# A helical minibinder modelled against a Weeksellaceae pyrophosphokinase

The target is 2-amino-4-hydroxy-6-hydroxymethyldihydropteridine pyrophosphokinase from Weeksellaceae, an enzyme of folate biosynthesis. The site comprises the start of a lysine-bearing helix, adjacent strands and their connecting loops.

Target sequence: MSQHEATLLLGSNLGDRKINIEVALRRIETEVGVIIEKTDLIITDPVEFDSNNFFCNIAVLIKTQYSPKKLLNLLKTIEREMGRAKDTLIAGGYQDRIIDIDIVLYNGLRFYCKDLEIPHQKHMYERDFSRRLLDALIKHKKQ

Starting binder, 81 residues: SEYEERLMALMMRWAKQDLEAAENLEEDEEEERYYEQLMDQLGEQIAAEMGVEAVISPALRRRFKRELRRYKAELKARRAQ

Here is the predicted structure of the unmutated complex.
Amino acid sequence: MSQHEATLLLGSNLGDRKINIEVALRRIETEVGVIIEKTDLIITDPVEFDSNNFFCNIAVLIKTQYSPKKLLNLLKTIEREMGRAKDTLIAGGYQDRIIDIDIVLYNGLRFYCKDLEIPHQKHMYERDFSRRLLDALIKHKKQ
Amino acid sequence: SEYEERLMALMMRWAKQDLEAAENLEEDEEEERYYEQLMDQLGEQIAAEMGVEAVISPALRRRFKRELRRYKAELKARRAQ
């Protein structure tokens, strides 16, 4: 089977952030592909984001059989199901996201379409923590 | 050619994955831009893997568009059942 390589960046700023990331990683391995490498978790300064909560972030490298667009749809489904399942317990109808999953790289492809830009612009060019995670992931791959 | 057949096979495999879940099967410029970029990029990667030149003829591009339209018509017919 053809296998494609994708780099994903995950974040959580609500609830038990480490558990949320672990749950998302398990769903990825069950529904999307095989995780080949992952970084350590990092904690991101809340001041860097317009949020009262800190983020935990991780980068992972996966192998998947899915196209970039199908991969996006599968990841968005994971986000929605995890967010909806937990957000319904938040008083006042607050809809913060428990998990974010972004495609950063896919097989060295470059394309810029409405709902899918690869490479991911903000993680590649605007966010220092993302660049540090991506660099760490490359170091693991070389090994 | 083997290059063209490998490129077409991958393009159609991905297009089928994309379209099976799509609610709107109508053509638009965004879809065309996506597959045009994808074909160029995959063509370069397959050519490099095979050690050949990445040449995508206008005929190959028309063939992909025909196959894409054919598959969309099949999907529309199935959904009307």

All structures and binding outcomes described here come from computation rather than measurement.

On helix 1 of the starting binder, Trp14 hydrogen-bonds to target His4 and lies against Ser67, Pro68, Tyr106 and Leu109, while binder Gln17 and Asp18 hydrogen-bond around target Ser67. On helix 2, Tyr34 rests against target Lys69, Phe111 and Cys113. Binder Glu30, Gln37, Gln41 and Gln45 hydrogen-bond to the backbone of target Lys114, Tyr112, Arg110 and Asn107, respectively.

Each candidate is built from, and compared with, the current lead, which is initially the starting binder. Mutations always refer to the binder.

## Helix 2 and the lysine-bearing edge

Under Y34F, the predicted affinity moves downward, and the starting binder remains the lead. Phenylalanine keeps tyrosine's packing against target Lys69, Phe111 and Cys113, although binder Gln17 loses touch with target Lys70. The missing hydroxyl presumably matters, but these contacts do not show how.

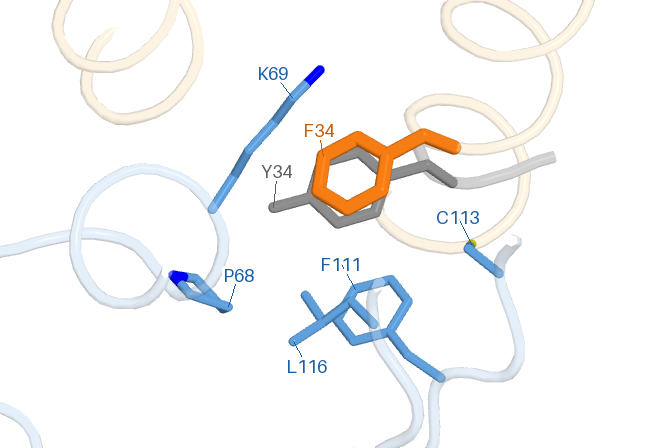
Y34F beside target Lys69, Phe111 and Cys113, with the old side chain in gray, the new one in orange and target residues in blue. These views use one predicted model apiece and draw its polar contacts as dashes; the text follows the consensus of the predictions, so the two can differ.

Q45E seems to hurt predicted binding and is not kept. Binder Gln45 hydrogen-bonds to the backbone of target Asn107, whereas glutamate only grazes the loop from Asn107 to Leu109. A carboxylate cannot donate a hydrogen bond as the amide can, and its charge may be unwelcome here.

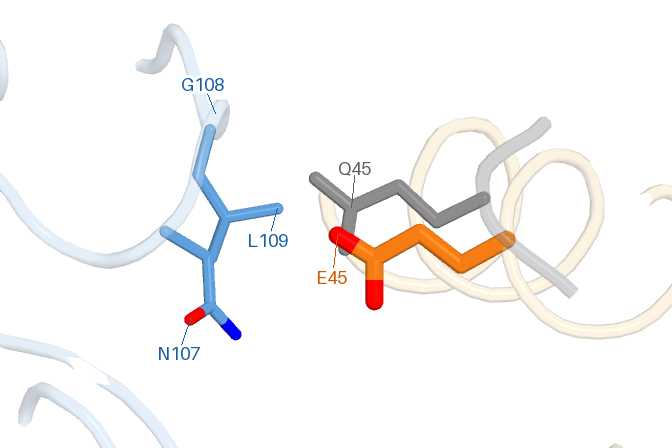
Q45E beside target Asn107, Gly108 and Leu109.

In terms of predicted binding, A21D is an improvement and becomes the current lead. Alanine at this helix 1 position has no lasting target contact, while aspartate forms a salt bridge with target Lys70. Neighbouring binder Glu20 now pairs with the same lysine, suggesting that an acidic patch suits this edge of the site.

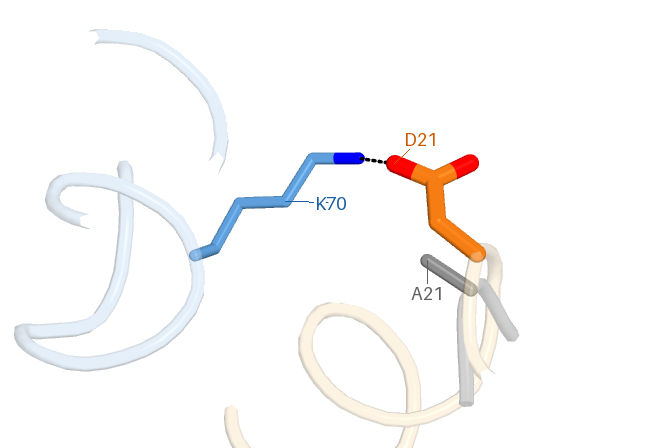
A21D beside target Lys70.

Following Q41V, modelled binding is reduced, and the mutation is dropped. Valine retains glutamine's contact with target Leu109 but cannot hydrogen-bond to the Arg110 backbone, a likely cause of the decline. Two other interactions of the current lead also disappear: the salt bridge from binder Glu20 to target Lys70, and a hydrogen bond from binder Tyr34 to the target Lys69 backbone.

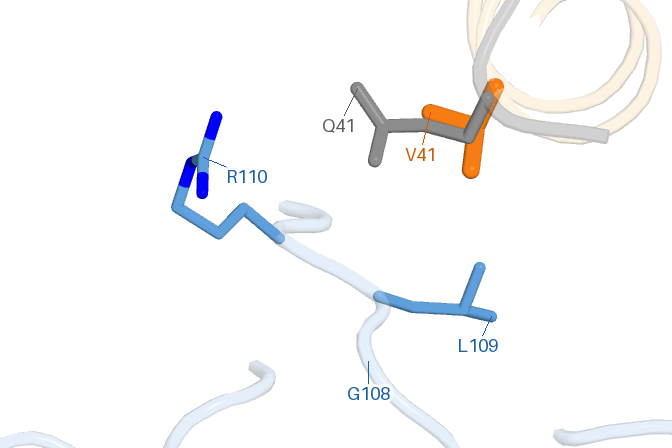
Q41V beside target Gly108, Leu109 and Arg110.

Under E30F, the computed affinity falls sharply, so the lead is unchanged. Glutamate touches target Lys114 and hydrogen-bonds to its backbone. Phenylalanine gives up that bond and packs against Lys69, Cys113 and Lys114, while binder Tyr34 gains contact with target Leu116. The added packing does not compensate, perhaps because a bulky ring suits these lysine-rich surroundings less than an acid does.

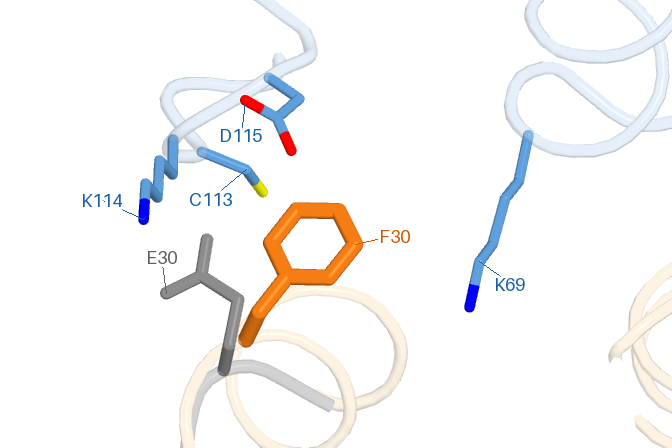
E30F beside target Lys69, Cys113 and Lys114.

## The aromatic positions and their neighbours

W14E+D18T appears to hurt predicted binding severely and is discarded. In the current lead, Trp14 spans the target surface from His4 to Leu109, and Asp18 hydrogen-bonds to target Ser67 and touches Lys69. The candidate yields no reliable bound arrangement. Exchanging a broad indole for a charged side chain is a plausible cause, but its effect cannot be separated from that of D18T.

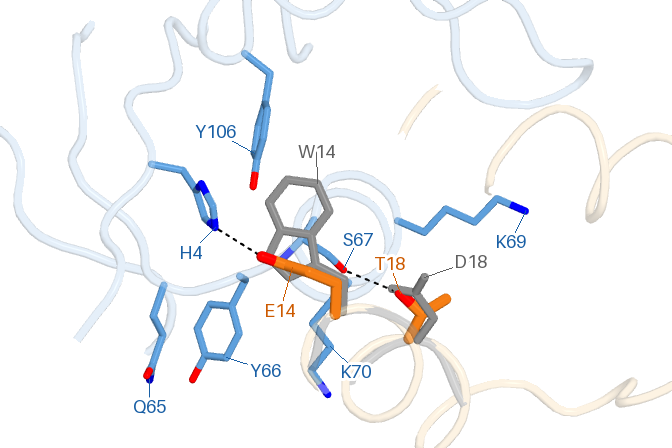
W14E+D18T near target His4, Ser67, Lys69 and Tyr106.

For predicted binding, Y34A+L42F is a large step backward and is not retained. Alanine removes both the ring that meets target Lys69, Phe111 and Cys113 and the hydroxyl that can reach the Lys69 backbone. Phenylalanine adds bulk where binder Leu42 only brushes target Leu109. The binder can no longer be placed with confidence, and either mutation could contribute.

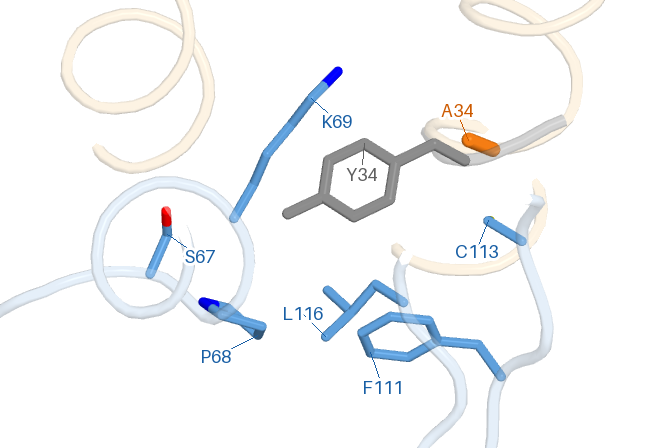
Y34A beside target Lys69, Phe111 and Cys113, with the variant overlaid on the earlier design's pose.

Following Q41S+E74R, modelled binding is enhanced, and both mutations enter the current lead. Serine preserves glutamine's contact with target Leu109 and its hydrogen bond to the Arg110 backbone. Binder Leu10 now touches target His4, and binder Gln45 packs against target Asn107. Position 74, on helix 3, makes no steady target contact with either residue. A smaller polar side chain at 41 may let the helix sit closer, although neither mutation is tested alone.

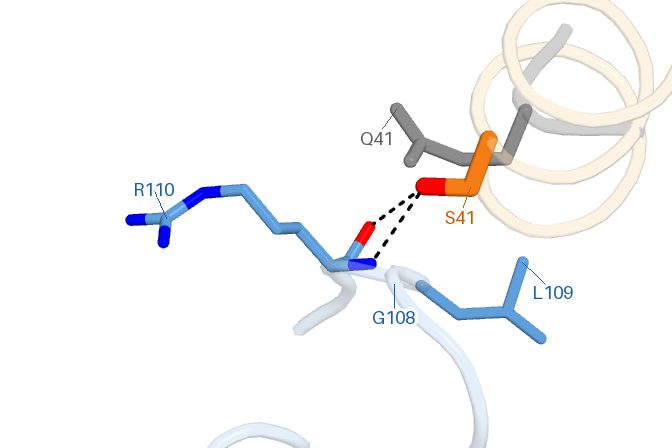
Q41S beside target Gly108, Leu109 and Arg110.

Under L38V, the predicted affinity moves upward, making this candidate the current lead. Valine, like leucine, packs against target Phe111. Binder Gln45 gains contact with target Leu109, while binder Glu30 loses its hydrogen bond and packing with target Lys114. The shorter side chain may allow helix 2 to settle differently. The Glu30 hydrogen bond appears dispensable, so its loss alone is unlikely to explain the E30F result.

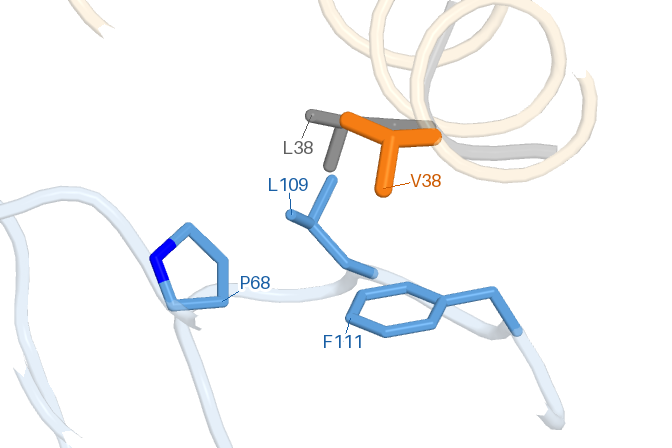
L38V beside target Pro68, Leu109 and Phe111.

## The Ser67 region and the periphery

A59S seems not to matter for predicted binding and is not adopted. Neither alanine nor serine at this helix 3 position engages the target. Binder Glu30 touches target Lys114 again, with no evident benefit.

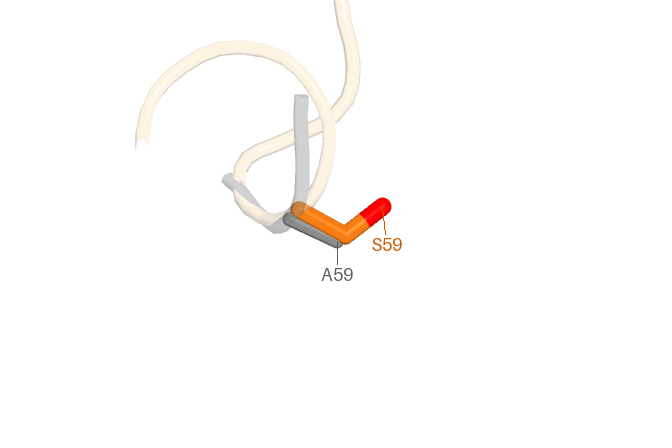
A59S, with no target residue close enough to be drawn.

In terms of predicted binding, D18E is a step backward, and aspartate stays. Both acids hydrogen-bond to target Ser67, but the longer glutamate shifts its backbone hydrogen bond from Lys70 to Lys69 and adds packing against Ser67 and Lys70. Binder Glu30 regains target Lys114, while binder Gln45 loses target Leu109. Aspartate's shorter reach may better fit the start of the target helix in this arrangement.

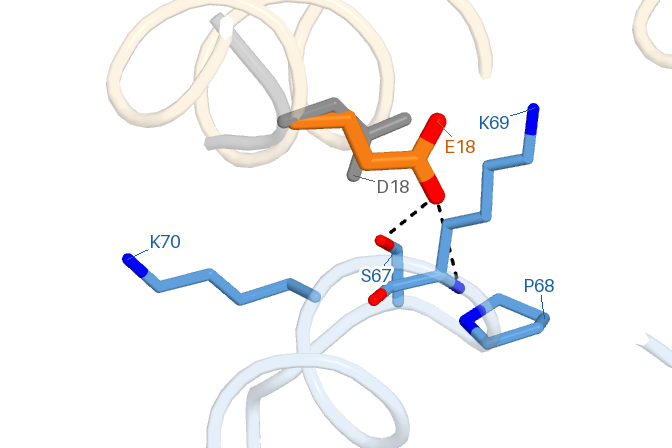
D18E beside target Ser67, Lys69 and Lys70.

Following Q17E+S41Q, modelled binding is greatly reduced, and the pair is set aside. Glutamate at 17 keeps the hydrogen bond to the target Ser67 backbone, but loses glutamine's bond to the Gln65 backbone and its packing on Tyr66 and Lys70. The restored Gln41 keeps serine's contacts and also packs against target Arg110. Elsewhere, binder Trp14 loses its hydrogen bond to target His4, and binder Val38 and Gln45 part from target Phe111 and Leu109. Both the missing amide donor at 17 and the bulk at 41 may be responsible.

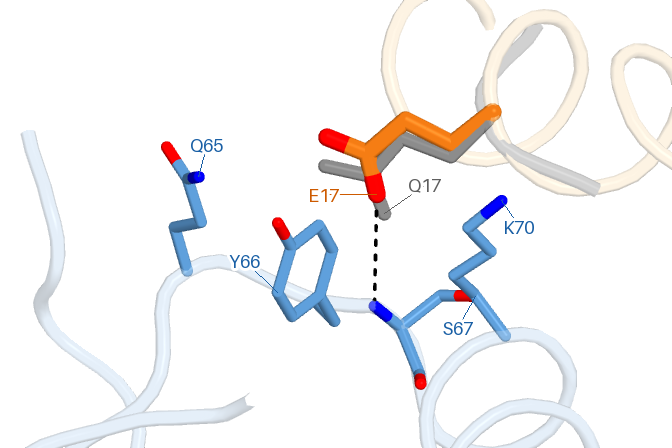
Q17E beside target Gln65, Tyr66, Ser67 and Lys70.

Under R13T, the computed affinity barely moves, and the lead stands. Arginine on helix 1 only skims target Ser2, and threonine makes no lasting contact, so there is probably little to lose.

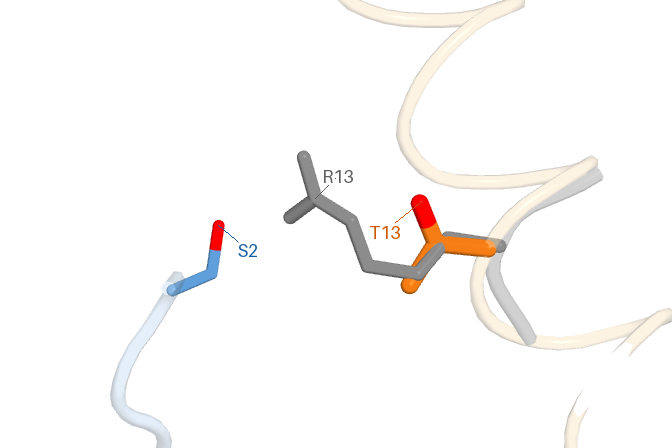
R13T beside target Ser2.

D18E+Q45V seems to make little difference to predicted binding and is not carried forward. Glu18 again hydrogen-bonds to target Ser67 and the Lys69 backbone, and Val45 packs on target Asn107 where glutamine meets Leu109. The binder also shifts. Its Trp14 trades the His4 hydrogen bond and Leu109 contact for a bond to the target Gln65 backbone, which binder Gln17 relinquishes. Binder Glu30 and Arg33 reach target Cys113 and Phe111, respectively. Because D18E alone is unfavorable, Q45V appears to offset it, possibly through this repositioning.

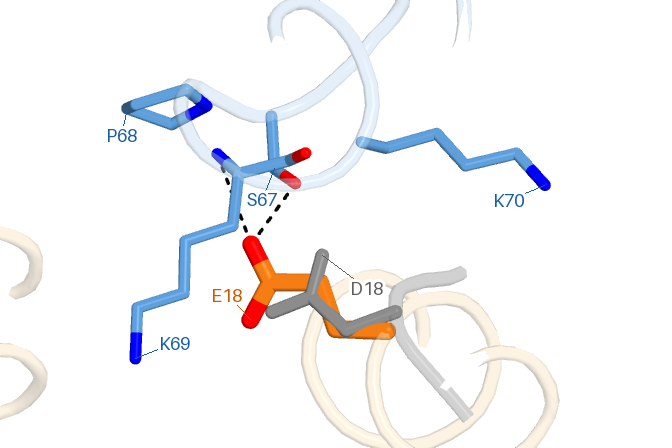
D18E, from the paired mutation, beside target Ser67, Pro68 and Lys69.

For predicted binding, Y34M is a large step backward, and tyrosine is kept. Its packing on target Lys69, Phe111 and Cys113 and its bond to the Lys69 backbone give way to an uncertain binding arrangement. Methionine is hydrophobic but has neither ring nor hydroxyl. Together with the smaller loss under Y34F, this suggests that both features contribute.

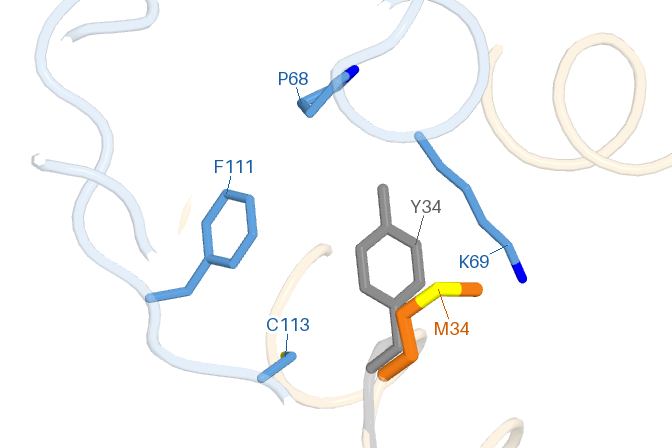
Y34M beside target Lys69, Phe111 and Cys113, with the variant overlaid on the earlier design's pose.

Following E26D, modelled binding is essentially unaltered, and the lead is retained. This binder loop position has no steady target contact with either acid. Renewed contact between binder Glu30 and target Lys114 again brings no clear gain.

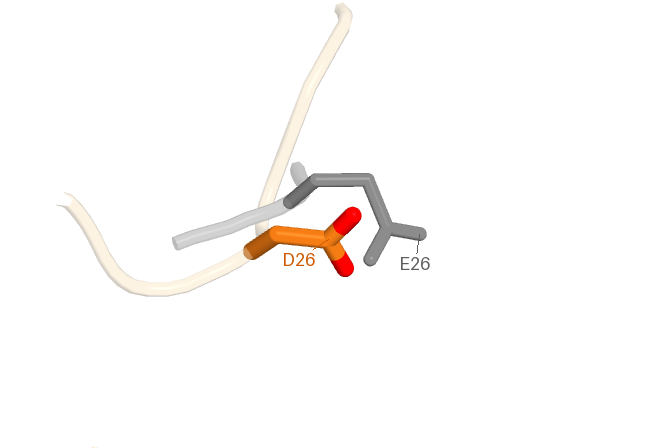
E26D, with no target residue close enough to be drawn.

## The interface as a whole

The best design is A21D+L38V+Q41S+E74R. It is predicted to bind far better than the starting binder, with a confidently modelled interface.

Final sequence: SEYEERLMALMMRWAKQDLEDAENLEEDEEEERYYEQVMDSLGEQIAAEMGVEAVISPALRRRFKRELRRYKARLKARRAQ

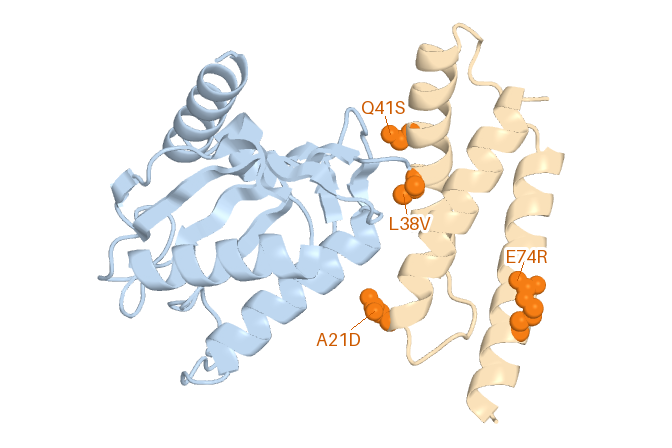
The final complex, with the target in pale blue, the binder in pale orange and side chains that differ from the start as orange spheres.

The predictions favor a binder centred on two aromatics: Trp14 over target His4, Pro68, Tyr106 and Leu109, and Tyr34 against target Lys69, Phe111 and Cys113. The evidence is firmer for Tyr34, since Trp14 is changed only in a pair. On helix 1, they favor an amide at 17 and a short acid at 18 around target Ser67, with acids at 20 and 21 facing target Lys70.

On helix 2, the favored pattern is a compact hydrophobe at 38 against target Phe111 and a hydrogen-bonding side chain at 41, serine in the best design, for the Arg110 backbone. Gln37, never varied, bonds to the target Tyr112 backbone, and position 45 is better left uncharged than made acidic.

The predictions argue against replacing Tyr34, placing phenylalanine at 30 or valine at 41, and lengthening Asp18 on its own. The substitutions tried at peripheral positions 13, 26 and 59 offer no clear advantage.